Target, quinol monooxygenase YgiN from Streptomyces: MPVVIVAHLMAKPGQEGLVEKVFREAVPEVHAERGCSRYSLHKKAGSDGHFVMVEKWDSEQDLQAHREGAVMARVGKALGAALEGPPDVVVLEALPAGEPGKGAL

Starting minibinder: SEEDLEKMSMEELIELLAEAIKAEDDELIARALDALRRYVDENTVEYLYWLIDAGIDPEEIEKLIKKYAKSQ

In silico complex, binder last:
Amino acid sequence: MPVVIVAHLMAKPGQEGLVEKVFREAVPEVHAERGCSRYSLHKKAGSDGHFVMVEKWDSEQDLQAHREGAVMARVGKALGAALEGPPDVVVLEALPAGEPGKGAL
Amino acid sequence: SEEDLEKMSMEELIELLAEAIKAEDDELIARALDALRRYVDENTVEYLYWLIDAGIDPEEIEKLIKKYAKSQ
């Protein structure tokens, strides 16, 4: 069953460029991982360091492999000290409605 | 033992985690963090993994766990 995630990450002042750089480099590598249907980097409009990742994984197993994988290990090592606090990781339950392409990720 | 970890207080687990980090004992780090789920939520546990991998000072671990601890 597909899993949808919205994750909020707050960079420390002065670390915004590092966080963006690390994720920009990781995104294409994550796209190559099994079951990655979406891994889409955003920044809150108008913010300096409020990043948002929108993710879709084909299964919980694929998500778990991603979390345990080499790309996320490298990201964690590079960014662990650069964040204001724990990322706010929200695992979503889909409530599909309307047109399939517009009402679900 | 796993039984002993499940009975430890937050402060005892913080001390154990600090010792495990200094010893580079990955298995004990993982078990201590798992036991800390009684005191902090999953997002905080995953963040601690990142910080430990990044080489955070164990003293900062204590501050973070206390800062994000669940209400008693």

All structures here are predicted, and every binding outcome is computed from them rather than measured.

## Candidate 1

Y47->W changes a tyrosine in the binder's helix 4 that lies against target L83, G85, P86 and P87 and hydrogen-bonds to the L83 backbone. With this mutation, binding is predicted to go up, and the variant becomes the current lead. W47 still covers G85 through P87 but now bonds to the backbone of target G80. The broader ring probably suits this glycine and proline loop, which offers a flat, largely nonpolar surface.

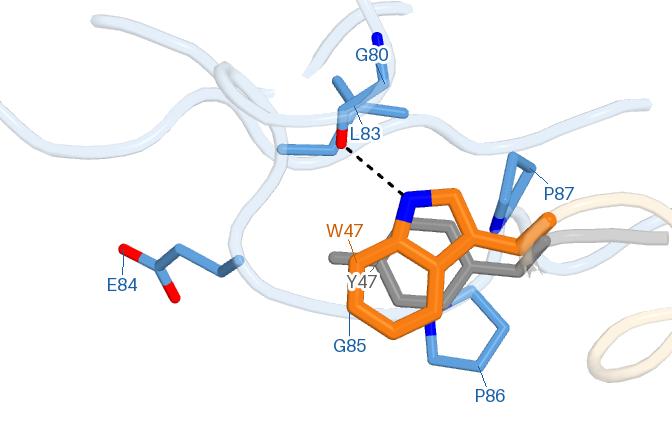
Y47->W beside target G80 and L83 through P87, with the old side chain gray, the new one orange and target residues blue. In every panel, a dashed line is a polar contact in that particular model; the discussion ignores those that don't recur across predictions.

## Candidate 2

N43->K replaces the helix 4 asparagine that rests on V89, in a target strand. The variant shows far poorer predicted binding. No reliable bound arrangement emerges, so any reason is a guess: a long, charged side chain may fit badly where a compact, neutral amide sits.

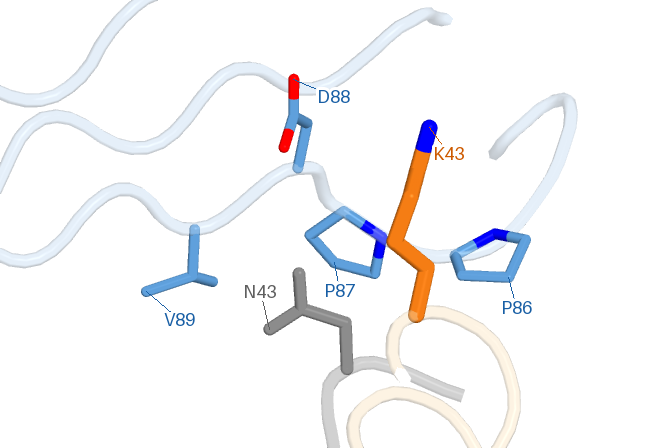
N43->K near target P86, P87, D88 and V89.

## Candidate 3

N43->R + D53->L alters the same asparagine and a helix 4 aspartate that grazes target K77. Engineered into the current lead, the pair loosens modelled binding. R43 leaves V89 for a salt bridge with target D88, L53 meets target A73 and K77, and binder W50 picks up target V75. These gains may not repay the lost V89 contact, though neither mutation can be blamed alone.

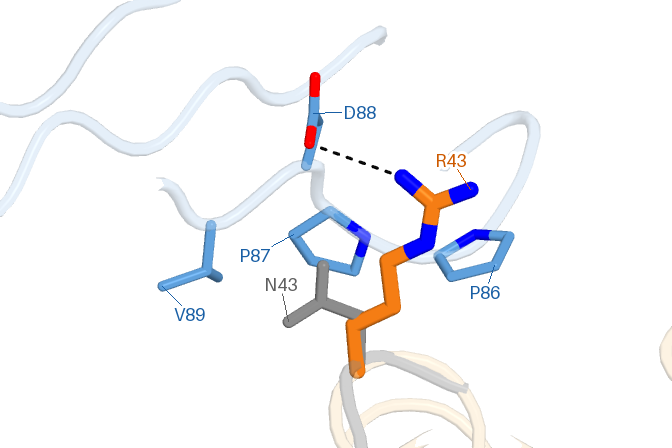
N43->R near target P86, P87, D88 and V89.

## Candidate 4

Y68->I swaps the helix 5 tyrosine that leans on target P86. After this change, the complex is expected to form less readily. I68 still reaches P86, so the loss may be one of shape: an aromatic face stacks against a proline ring in a way a branched chain cannot.

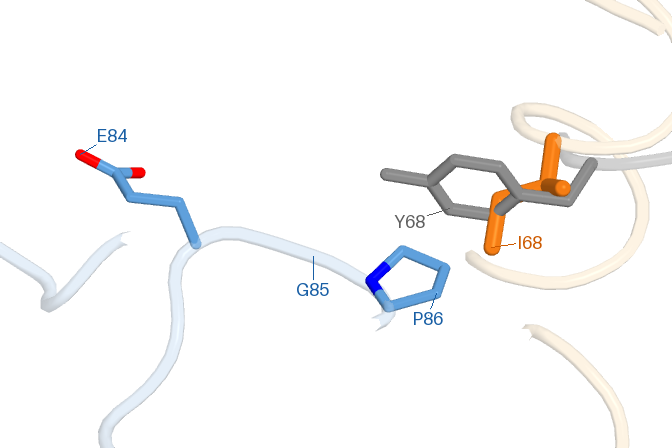
Y68->I beside target E84, G85 and P86.

## Candidate 5

W47->M replaces the tryptophan that covers target G85 through P87 and bonds to the G80 backbone. If it is applied, predicted binding falls sharply, and the complex cannot be modelled with confidence. Methionine has neither a ring nor a side-chain hydrogen-bond donor, which suggests that nonpolar bulk alone is not enough here.

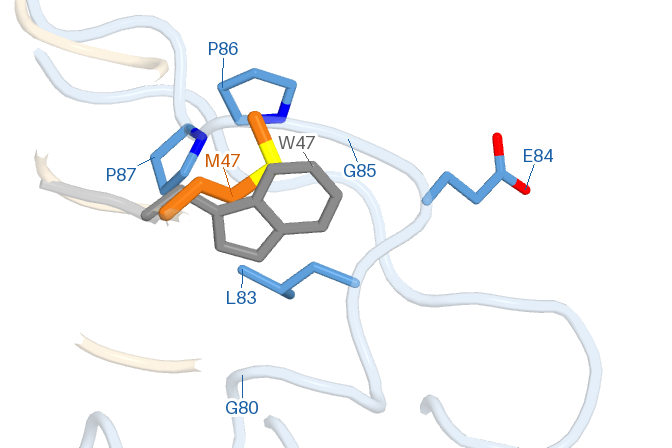
W47->M, with the variant laid onto the earlier design's pose, beside target G80 and L83 through P87.

## Candidate 6

Y68->R puts a positive charge in place of the binder ring on target P86. This variant shows much weaker computed binding, with no dependable placement on the target. Like isoleucine, arginine removes the aromatic ring, and its charge probably suits the nonpolar proline even less.

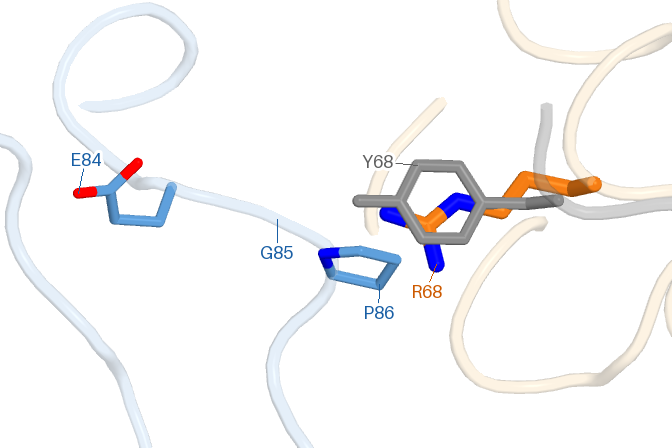
Y68->R near target E84, G85 and P86.

## Candidate 7

E6->M changes a helix 1 glutamate with no consistent target contact. In the current lead, the mutation roughly preserves predicted binding and is not kept. M6 also stays off the target, which likely explains why losing the charge matters little.

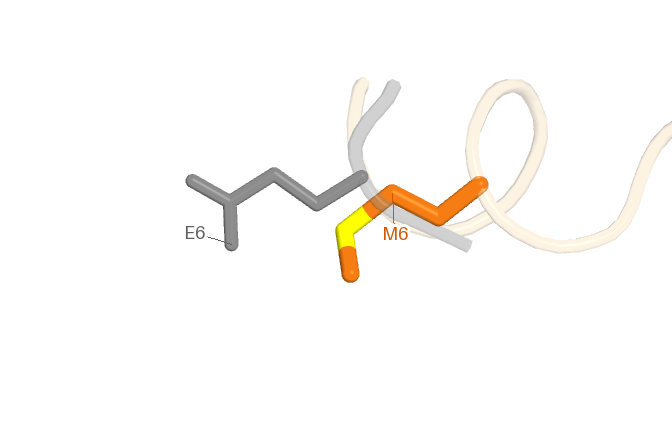
E6->M, with no target residue close enough to draw.

## Candidate 8

T44->V replaces a helix 4 threonine that only brushes target P86. The resulting complex is predicted to form less readily. V44 presses on P86, while binder N43 gains a hydrogen bond to the target P87 backbone but loses V89. Firmer contact at 44 may shift the helix and cost its neighbour that packing.

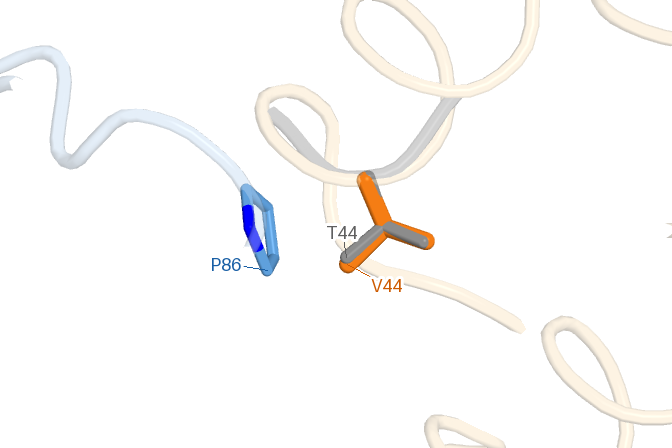
T44->V beside target P86.

## Candidate 9

D53->S shortens and neutralizes the binder aspartate at the edge of target K77. With it, binding is expected to rise, and this variant becomes the current lead. S53 only skims target G76 and K77, while binder W50 gains target V75. A small residue may let helix 4 settle against the target helix. The V75 contact also appears in candidate 3, so it does not guarantee a gain.

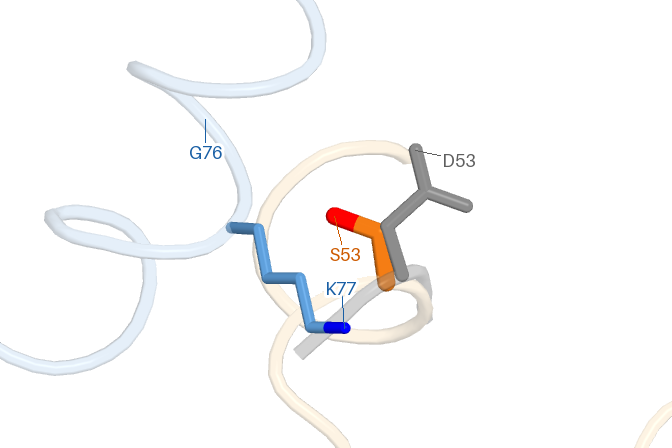
D53->S beside target G76 and K77.

## Candidate 10

E2->A trims a helix 1 glutamate that has no lasting hold on the target. The variant shows essentially unchanged predicted binding, and the current lead stands. A2 likewise makes no regular contact, consistent with a position outside the interface.

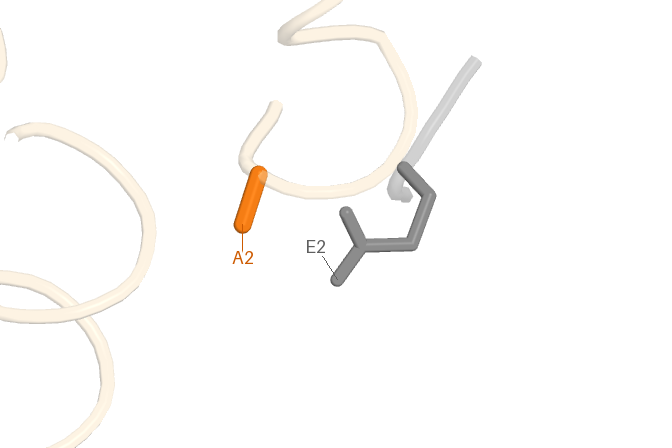
E2->A, with the old binder laid onto the new pose and no target residue close enough to draw.

## Candidate 11

L51->Y + Y68->N changes the helix 4 leucine on target G80 and the helix 5 tyrosine on target P86. Together, the mutations greatly loosen modelled binding and leave no trustworthy pose. Y51 may be too bulky against the target helix, and N68 lacks the ring that seems to suit P86, but their effects cannot be separated.

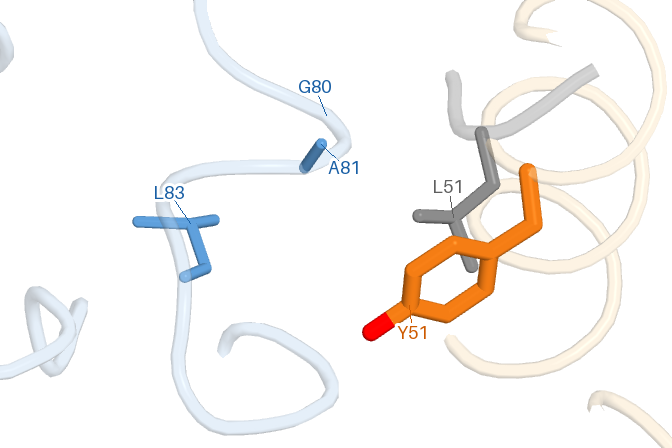
L51->Y, with the variant laid onto the earlier design's pose, near target G80, A81 and L83.

## Candidate 12

T44->W places a large ring where the binder's threonine just reaches target P86. With this substitution, the complex is expected to form far less readily. W44 lies on P86, and binder Y68 loses its contact there. Tryptophan appears to crowd out the tyrosine. As with valine, more packing at 44 comes at a neighbour's expense.

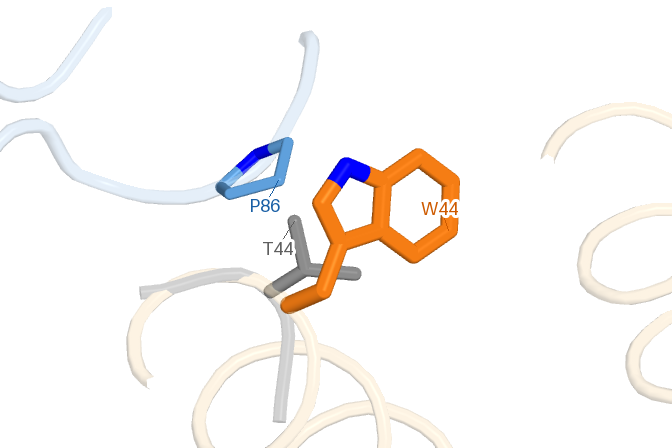
T44->W beside target P86.

## Candidate 13

A54->G removes the helix 4 methyl group that sits against target K77. Predicted binding goes up, making this variant the current lead. G54 hardly reaches K77, binder L51 extends its contact to target A81, and binder W50 lets go of target V75. Glycine usually costs helix stability, but here the extra room may let the two helices fit together better.

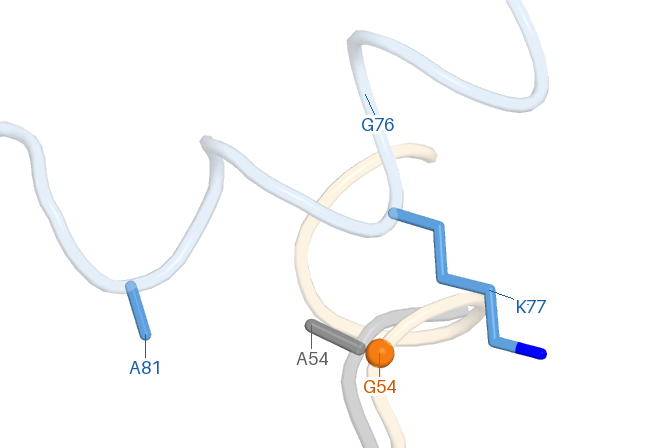
A54->G beside target G76, K77 and A81.

## Candidate 14

K66->R exchanges a helix 5 lysine that does not regularly meet the target. The variant shows about the same computed binding and is not carried forward. R66 keeps the charge and also stays clear, so the interface probably sees no difference.

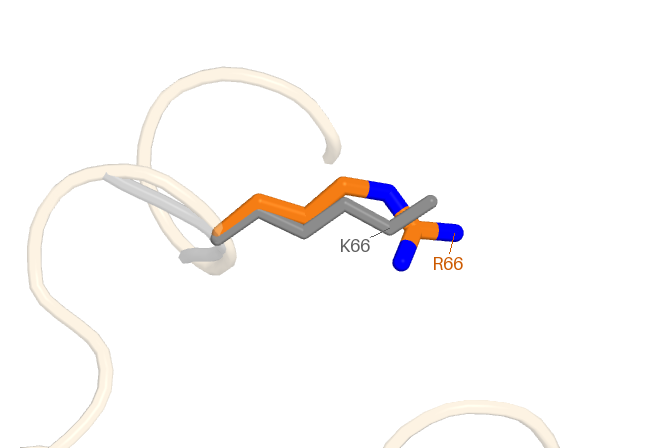
K66->R, with no target residue close enough to draw.

## Candidate 15

N43->E puts an acid in place of the binder amide on target V89. Built into the current lead, it weakens predicted binding. E43 still touches V89, so the contacts alone do not explain the drop. Its negative charge near target D88 may be unfavorable, and it cannot donate a side-chain hydrogen bond.

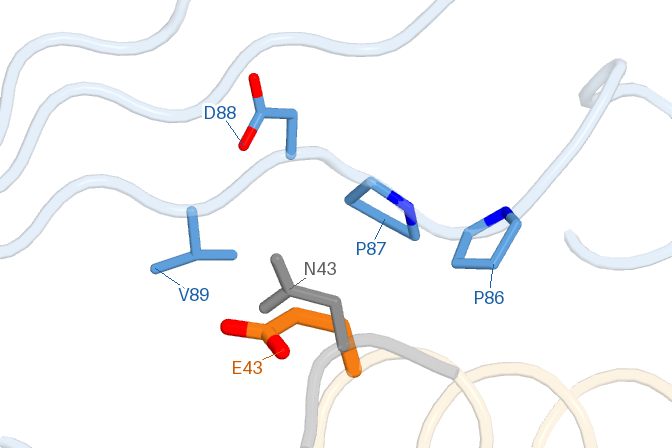
N43->E near target P86, P87, D88 and V89.

## Candidate 16

N43->A + L51->K changes the binder residues resting on target V89 and on target G80 and A81. The complex is predicted to form much less readily, and no convincing pose remains. Alanine drops the amide and lysine brings charge to a nonpolar patch, so either or both could be responsible.

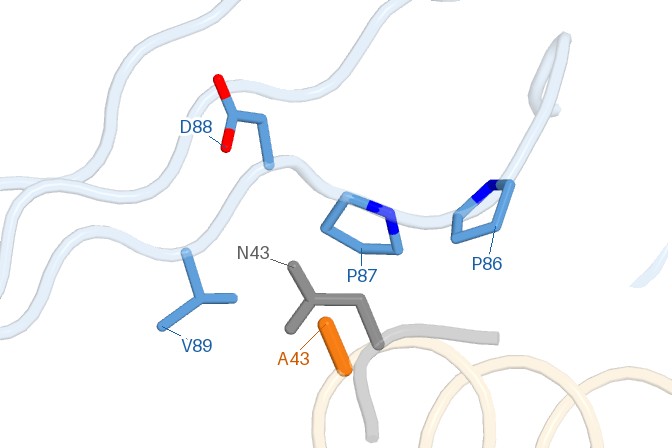
N43->A near target P86, P87, D88 and V89.

## Candidate 17

L16->I reshapes a helix 2 leucine with no persistent target contact. If it is applied, binding is expected to stay about flat, so the current lead is retained. I16 does not engage the target either, and the binder's fold presumably tolerates the similar side chain.

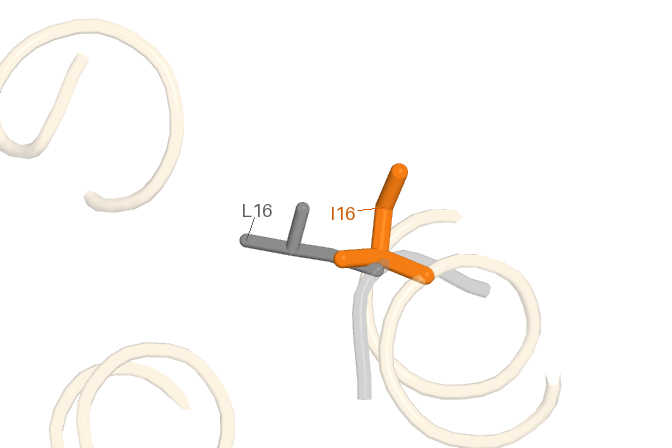
L16->I, with no target residue close enough to draw.

## Candidate 18

E46->M + Y49->G changes two helix 4 residues, neither in regular contact with the target. The variant shows better predicted binding and becomes the current lead. M46 now lies on target P87, G49 stays off the target, and binder N43 gains a hydrogen bond to the P87 backbone. A nonpolar chain on the proline is a plausible benefit, but the gain belongs to the pair.

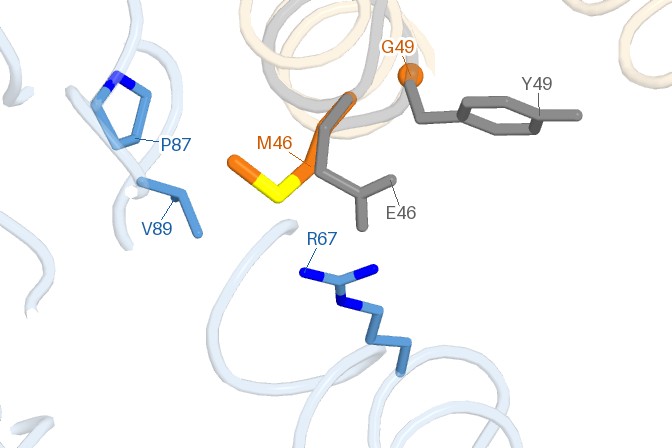
E46->M + Y49->G with target R67, P87 and V89.

## Candidate 19

N43->S shortens the binder asparagine, which now packs against target P87 and V89 and hydrogen-bonds to their backbones. In the current lead, this mutation loosens modelled binding. S43 keeps the P87 bond but loses the V89 bond and the packing. An amide can donate and accept through separate atoms, a span that serine's hydroxyl probably cannot match.

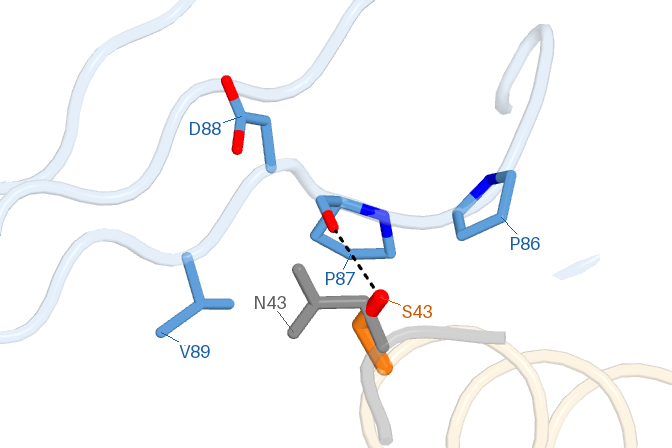
N43->S near target P86, P87, D88 and V89.

## Final design

Candidate 18 is the best overall, carrying E46->M + Y47->W + Y49->G + D53->S + A54->G. It is predicted to bind far better than the starting design, with a confidently modelled interface.

Final sequence: SEEDLEKMSMEELIELLAEAIKAEDDELIARALDALRRYVDENTVMWLGWLISGGIDPEEIEKLIKKYAKSQ

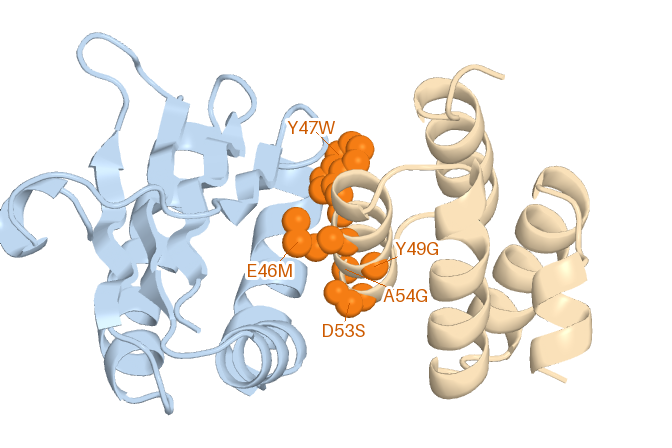
The whole final complex, with the target pale blue, the binder pale orange and side chains that differ from the start as orange spheres.

## What this target wants

The predictions favor a binder helix laid across the target's helical residues M72 to A81, the L83 to P87 loop and the strand at V89. At binder position 47 they favor tryptophan, which covers target E84 through P87 and bonds to the G80 backbone. Binder W50, never varied, spreads over target M72, G76, G80, L83 and P87. Binder L51 supplies a nonpolar contact with target G80 and A81, though its replacements appear only alongside other mutations.

Further along the target, the models prefer binder N43, a neutral amide bonding to the P87 and V89 backbones, and an aromatic ring at binder position 68 on P86. Methionine at 46 adds cover on target P87 and is favored together with G49. Near target K77, small binder residues fare best: serine at 53 and glycine at 54.

The predictions argue against losing the ring at binder position 47 or 68, placing a charged or shorter residue at 43, and pushing a more hydrophobic or bulkier residue onto P86 from 44. The mutations tried away from the interface, at binder positions 2, 6, 16 and 66, leave computed binding about where it is.